A Nanobody Against a Molybdate Transport Regulator

A surface that mixes small nonpolar side chains with long charged ones poses a double problem: its partner must fit closely while compensating any charge it removes from water. The molybdate transport system regulatory protein from Kaistiaceae presented such a site, largely helical, to a nanobody of 115 residues. All structures and binding outcomes described here were computed, and none was measured.

Target sequence: MRSRRSPRATAKARRRDPGTMRFSNQTEGLRFRVVLKPGFALGPGKADLMAAVAQTGSLAAAGERLEMSAKRVWTLVREMNAAFREPLIETSKGGAGGGGTARLTPLGAEVLARYRTMERDAAAAIASGVADLRGFLAPD

Starting nanobody: QVQLVESGGGLVQAGGSLRLSCAASGFTFKIIYMAWYRQAPGKEREWVAAIMIEGGETKYADSVKGRFTISRDNAKNTVYLQMNSLKPEDTAVYYCYVLSGDDYWGQGTQVTVSA

Computed backbone of the complex, before any changes:
Amino acid sequence: MRSRRSPRATAKARRRDPGTMRFSNQTEGLRFRVVLKPGFALGPGKADLMAAVAQTGSLAAAGERLEMSAKRVWTLVREMNAAFREPLIETSKGGAGGGGTARLTPLGAEVLARYRTMERDAAAAIASGVADLRGFLAPD
Amino acid sequence: QVQLVESGGGLVQAGGSLRLSCAASGFTFKIIYMAWYRQAPGKEREWVAAIMIEGGETKYADSVKGRFTISRDNAKNTVYLQMNSLKPEDTAVYYCYVLSGDDYWGQGTQVTVSA
């Protein structure tokens, strides 16, 4: 006798809050990620973190803005700074608000600039294909 | 509305000078980095010079070092490219580039260097 399957509970549709960053795998649109070498990829998370550091001047504020844990922030910083010939993000000991200050290095700004350009070019190249696929989606 | 307005291009004889300007306006976020790119007919766009807004550090492509100087006016969101000792190979459309989290490109200004 086959076991009876119960219907699963209806999954709640989670709406994206207006303040949510482009960090989630559920963010609509292209999630542009490039594996630059085995063990290191540059994607939306690292790019958004570099941008947030440049805008806020601290890892703590950048993490808060991106809704990213302090542990995750430090993991991404360590990965980026280890992967390139020079650090992408510099930190210094505590200023106002604790946790120190942070800034993008000249190499960090260059890497972010090139990532944004590649992201833009890739999105443009696939735009008609994405539109076709969206036309095949089931209605809500 | 973000706008980048380039000016200062034109026709000049080899050995001459030009000064390009790029005025940036309408940005909601801090401008991090400004640069100049150029594209000659039939060639890929190439990076020429850049300036970090914080700290003012500059970098140049090898082909323009010693001849070109990038600078900015802190009171205005304006970047300049002083181009001295111009050569025919500097002939290109010159584009302003601004990074403010996202990237922004100007429409370009033509520089033509005649022999």

Numbering runs sequentially along each chain and follows no antibody scheme. Every mutation was made in the binder, on the best design so far, called the parent sequence.

1. The first candidate combined Ile32 to Phe in CDR1 with Asp103 to Ala in CDR3. Ile32 had rested on target Ala54, while Asp103 had lain against target Arg116 and held Arg120 by a salt bridge and a backbone hydrogen bond. Benchmarked against the parent sequence, the candidate ranked far lower for predicted binding. It could not be placed reliably on the target. Crowding by the ring or loss of the charge pair may have been responsible.

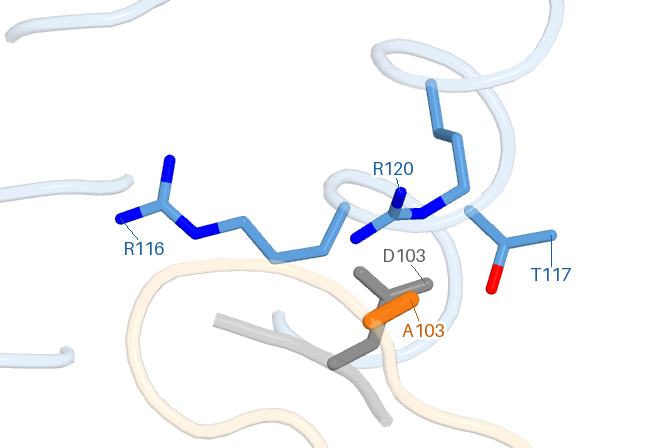
Asp103 to Ala, overlaid on the parent's pose, with the old side chain gray, the new one orange and target Arg116, Thr117 and Arg120 blue. In every panel, a dashed line is a polar contact in that particular model; the text follows the consensus of the predictions, so the two can differ.

2. Gly101 to Thr added a side chain to a CDR3 residue whose backbone had hydrogen-bonded to target Arg116. Under this mutation, the interface was predicted to become stronger. Threonine kept the bond and also touched target Gln55, probably filling space that glycine had left empty. It was carried forward.

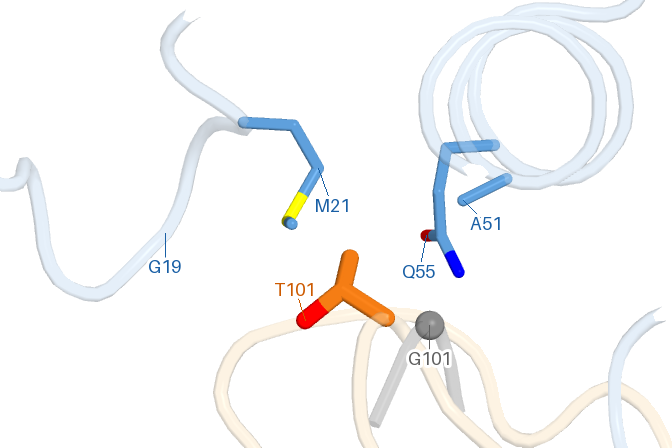
Gly101 to Thr, with target Gly19, Met21, Ala51 and Gln55.

3. Thr101 to Arg replaced the residue that had just contacted target Gln55 and Arg116. The change was neutral for modelled binding, and threonine stayed. Arginine lay against target Arg16, Met21 and Phe23 and hydrogen-bonded to the backbone of Asp17 and Thr20. These gains may have been cancelled by repulsion from Arg16 and by loss of the salt bridge between binder Asp102 and target Arg116.

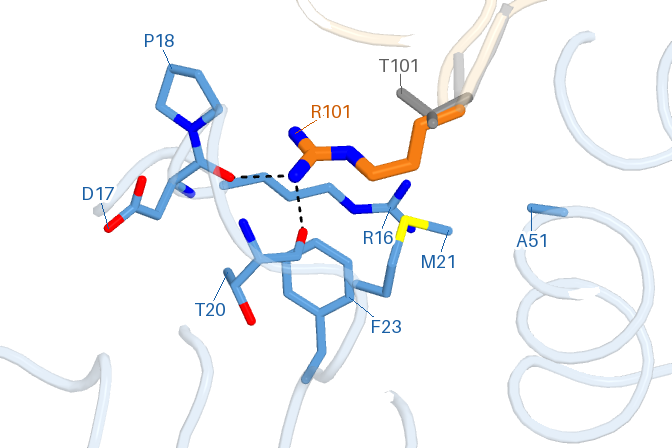
Thr101 to Arg, with target residues including Arg16, Asp17, Thr20, Met21 and Phe23.

4. Ile32 to Pro and Asp103 to Thr altered the residues that had met target Ala54 and the Arg116 and Arg120 pair, respectively. Scoring suggested poorer binding in the model. Proline still touched Ala54, but threonine let go of Arg120. Binder Asp102 switched its salt bridge from Arg116 to Arg120, and Thr101 lost its bond to Arg116. This rearrangement was a plausible cause, although proline's share could not be separated.

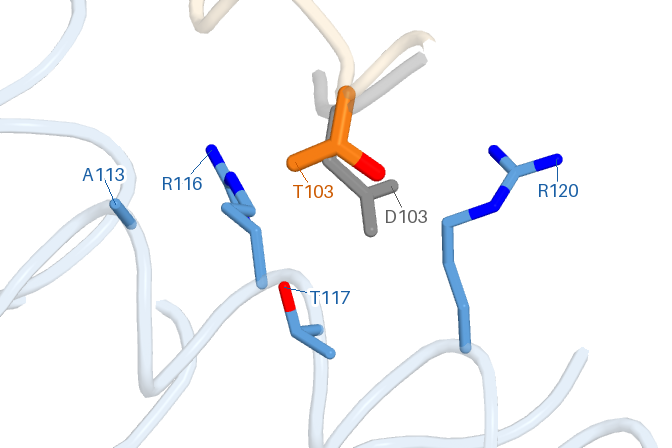
Asp103 to Thr, with target Ala113, Arg116, Thr117 and Arg120.

5. Tyr104 to Ser removed a CDR3 ring that had made no lasting contact with the target. The computed interaction was undisturbed, and the parent sequence was retained. Serine was equally uninvolved, suggesting that this side chain lay outside the working interface.

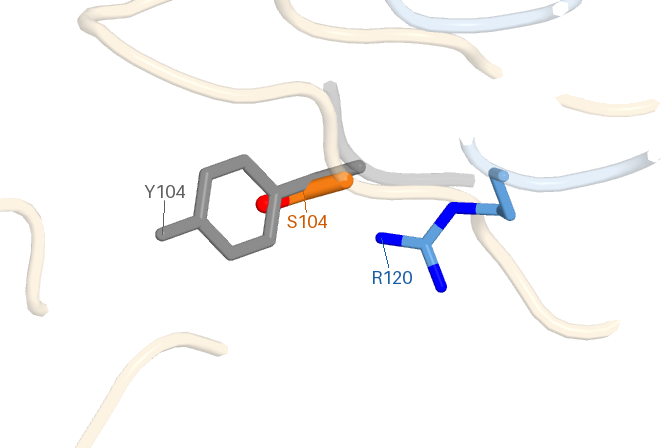
Tyr104 to Ser, with target Arg120.

6. Phe29 to Ile in CDR1 accompanied Asp102 to Ser in CDR3. The ring had leaned on target Gln55, and the carboxylate had paired with target Arg116. With both installed, the nanobody was expected to prove a far inferior binder. No dependable bound arrangement emerged. Removing an acid beside the target's arginines could have been costly, but neither mutation was examined alone.

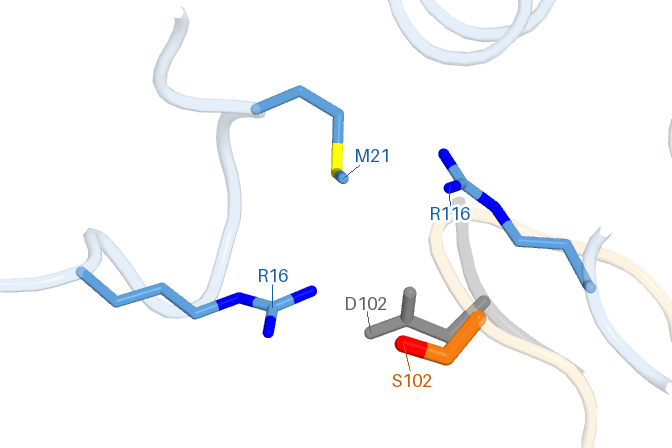
Asp102 to Ser, overlaid on the parent's pose, with target Arg16, Met21 and Arg116.

7. Thr101 to Leu put a larger, nonpolar residue where threonine had touched target Gln55 and bonded through its backbone to Arg116. Compared with the parent sequence, this candidate ranked higher for predicted binding and replaced it. Leucine preserved the bond and settled against target Met21, while binder framework Arg45 gained a salt bridge to target Asp121. Leucine probably suited the nonpolar methionine, reaching it without arginine's electrostatic penalty.

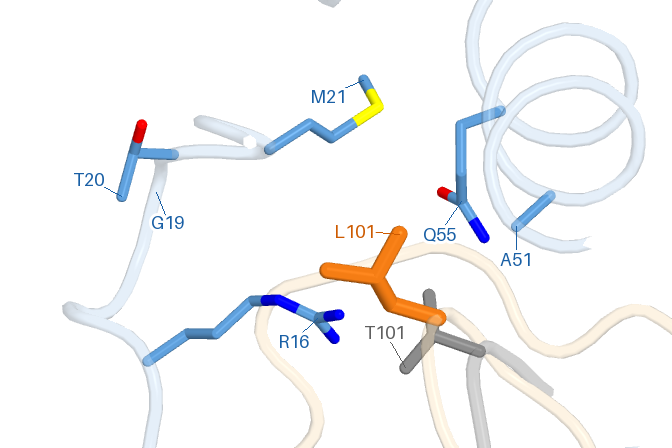
Thr101 to Leu, with target residues including Arg16, Met21, Ala51 and Gln55.

8. Glu54 to Asp shortened a CDR2 acid that had no persistent partner on the target. Under this mutation, the modelled interface became neither stronger nor weaker, and glutamate stayed. Aspartate also found no partner, so in this setting the exchange apparently just moved a charge within the solvent.

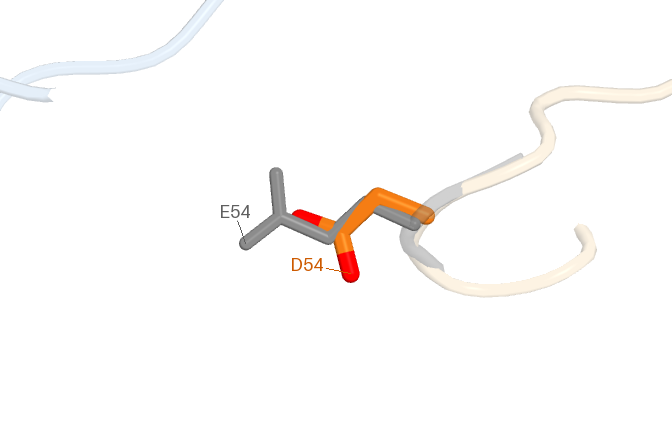
Glu54 to Asp, with no target residue near enough to be drawn.

9. Ser100 to Arg enlarged a CDR3 residue that had only grazed target Gln55. The change hurt predicted binding severely. Without a trustworthy placement, there were no contacts to explain why. A long cation may have been hard to accommodate there, or may have disturbed the loop's shape.

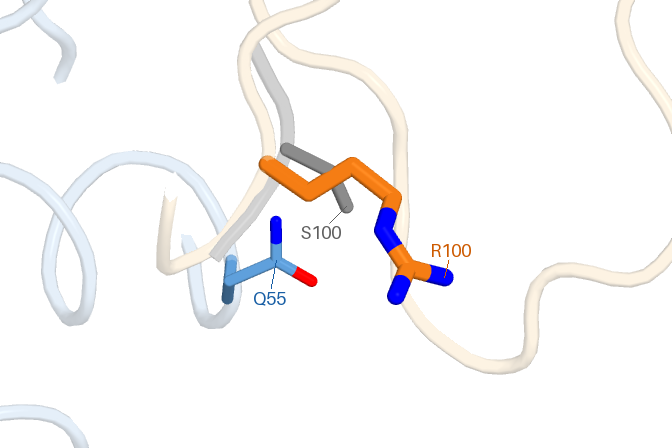
Ser100 to Arg, with target Gln55.

10. Phe29 to Asp substituted a charge for a ring that had covered target Gly19, Met21 and Gln55. Scoring pointed to poorer predicted binding. Aspartate formed a salt bridge with target Arg65, but binder Glu57 lost its bridge to target Arg103, and Leu101 and Asp102 lost their polar links to target Arg116. The new ion pair seemingly failed to repay the disruption elsewhere.

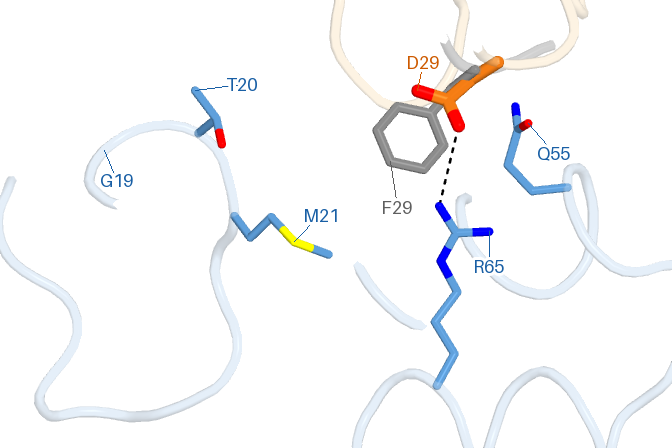
Phe29 to Asp, with target Gly19, Thr20, Met21, Gln55 and Arg65.

11. Tyr97 to Leu changed a CDR3 residue that had pressed on target Ala113 and hydrogen-bonded to its backbone. The predicted strength of the interaction was essentially undisturbed, and tyrosine stayed. Leucine merely brushed target Ala113 and Thr117, and the links from binder Tyr33 to target Glu110 and from Arg45 to Asp121 disappeared. New packing, of binder Leu99 on target Ala109 and Trp105 on Thr117, may have compensated.

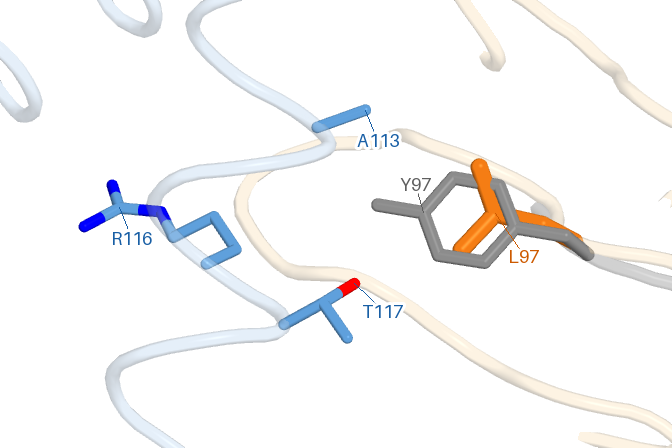
Tyr97 to Leu, with target Ala113, Arg116 and Thr117.

12. Met52 to Ile was paired with Glu54 to Asp in CDR2. Methionine had lain on target Pro106 and Ala109, while glutamate had lacked a steady partner. With both installed, the nanobody was predicted to be a superior binder, and it became the parent sequence. Isoleucine kept methionine's contacts, and Asp54 now paired with target Arg103 in place of binder Glu57. Binder Leu99 gained contact with target Arg116, and Trp105 with Thr117 and Arg120, though Lys30 lost its bond to the backbone of target Ala54. Since Asp54 alone had been neutral, the branched isoleucine probably adjusted the fit, helping directly or by bringing the acid within reach.

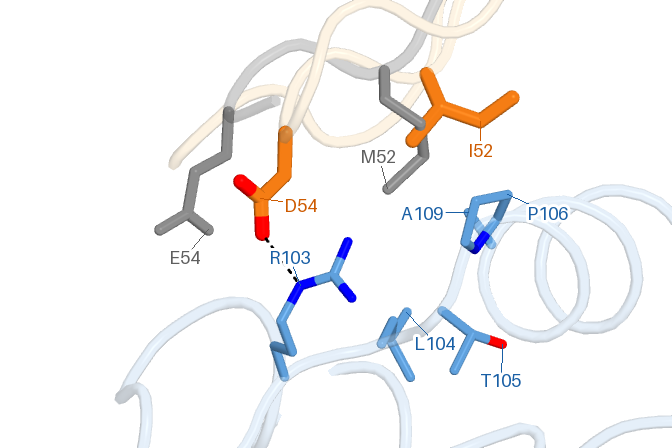
Met52 to Ile and Glu54 to Asp, with target Arg103, Leu104, Thr105, Pro106 and Ala109.

13. Phe29 to Gly removed the ring beside target Met21 and Gln55, and Asp103 to Leu removed the acid paired with target Arg120. Set against the parent sequence, the candidate ranked about equally for computed binding and was not adopted. Glycine scarcely reached Gln55, and binder Leu101 traded Met21 and Arg116 for Gln55. Leu103 lay along target Arg116 and Arg120 and kept the backbone bond to the latter, while binder Asp102 took up the salt bridge, perhaps offsetting the losses.

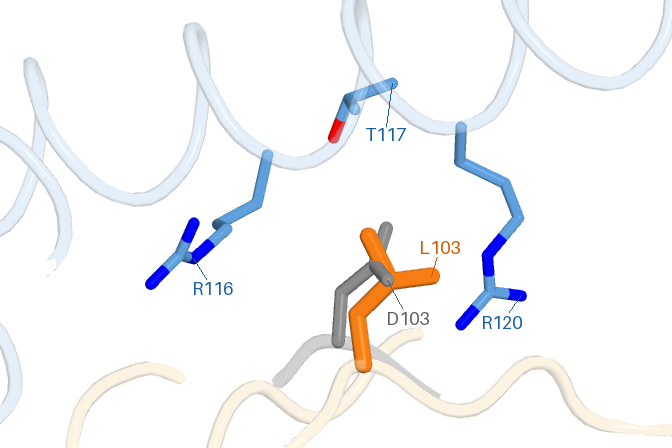
Asp103 to Leu, with target Arg116, Thr117 and Arg120.

14. Tyr97 to Lys came with Leu101 to Met. Tyrosine had engaged target Ala113, and leucine target Met21 and Arg116. Under these mutations, the interface was expected to become much weaker. The bound geometry was unresolved. Because leucine had been tolerated at position 97, lysine's charge was a likelier culprit than loss of the ring, but methionine could not be excluded.

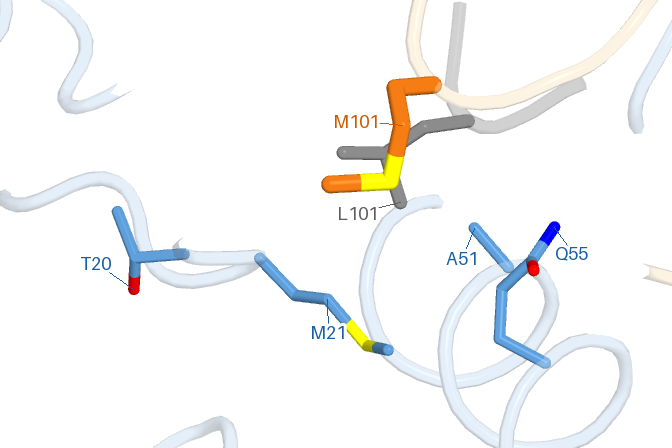
Leu101 to Met, with target Thr20, Met21, Ala51 and Gln55.

15. Asp54 to Ile made the partner of target Arg103 nonpolar. The change hurt modelled binding. Isoleucine made only glancing contact with target Arg103 and Pro106, and binder Leu99 and Leu101 lost their holds on target Arg116. A new bridge from binder Lys59 to target Glu110 apparently fell short, supporting a useful role for the Asp54 ion pair.

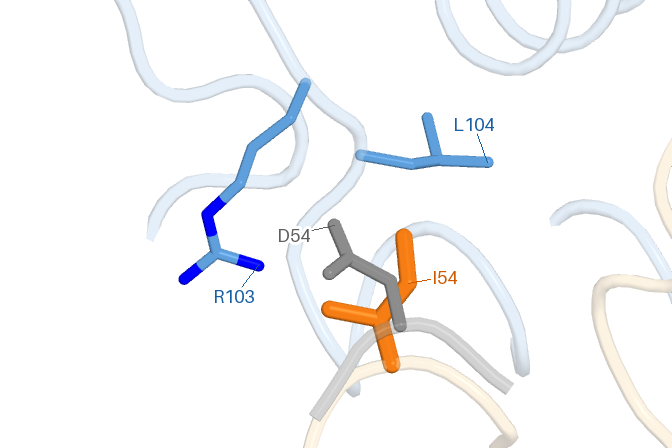
Asp54 to Ile, with target Arg103 and Leu104.

16. Lys30 to Leu altered a CDR1 residue whose backbone had hydrogen-bonded to target Gln55. Scoring suggested unchanged binding in the model, and lysine stayed. Leucine kept that bond, which needed no particular side chain, and added packing against Gln55. This may have balanced the loss of the links from binder Leu101 and Asp102 to target Arg116.

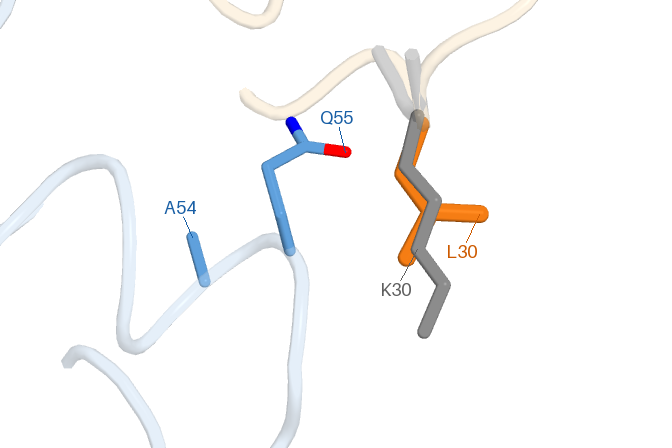
Lys30 to Leu, with target Ala54 and Gln55.

17. Leu99 to Phe enlarged the CDR3 residue seated on target Leu112, Ala113 and Arg116. Due to this mutation, the predicted interaction was greatly undermined. The ring touched the same residues, but binder Leu101 and Asp102 lost their bonds to Arg116, and binder Ile32 replaced Tyr33 against target Ala109. The extra bulk probably pushed neighbouring contacts out of register.

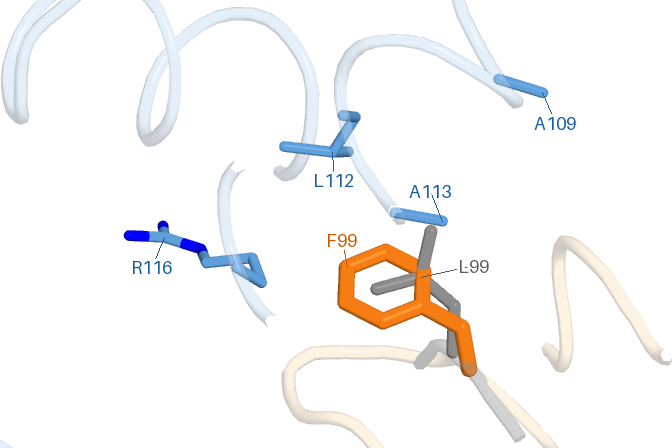
Leu99 to Phe, with target Ala109, Leu112, Ala113 and Arg116.

The best design was candidate 12, which carried Met52 to Ile, Glu54 to Asp and Gly101 to Leu. Its predicted binding was far better than that of the starting nanobody, and its interface was modelled with confidence.

Final sequence: QVQLVESGGGLVQAGGSLRLSCAASGFTFKIIYMAWYRQAPGKEREWVAAIIIDGGETKYADSVKGRFTISRDNAKNTVYLQMNSLKPEDTAVYYCYVLSLDDYWGQGTQVTVSA

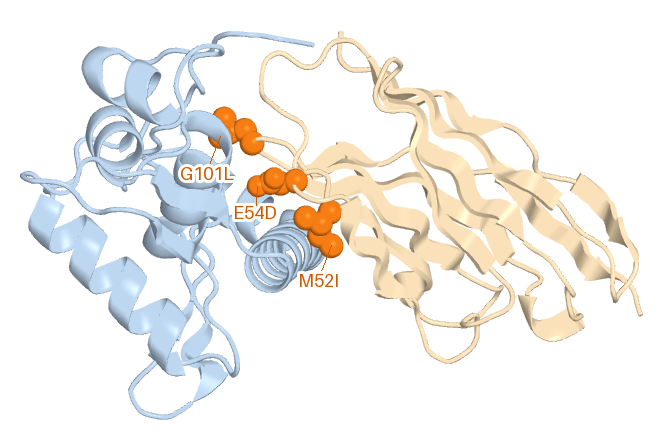
The final complex, with the target pale blue, the binder pale orange and the side chains that differ from the start as orange spheres.

The predictions favored aliphatic side chains of the right size on the target's nonpolar patches: binder Leu99 on Leu112 and Ala113, Leu101 on Met21, and Ile52 on Pro106 and Ala109. Binder Ile32, Tyr33 and Tyr97 extended this surface, with framework Trp47 and Trp105 alongside. Around it, the favored design set acids against target arginines, with Asp54 (in the company of Ile52) facing Arg103, Asp102 facing Arg16 and Arg116, and Asp103 facing Arg120. Not every ion pair was indispensable, since leucine could stand at binder position 103 in a candidate where Asp102 reached Arg120. Binder positions 30 and 104 also tolerated the substitutions tried.

The predictions disfavored an aromatic ring at binder position 99, arginine at 100, aspartate at 29 and isoleucine at 54. Lysine at 97, loss of the acid at 102, and phenylalanine or proline at 32 were also suspect, though tested only in pairs. Overall, they favored close nonpolar fit that left the surrounding polar network in place, especially near target Arg116.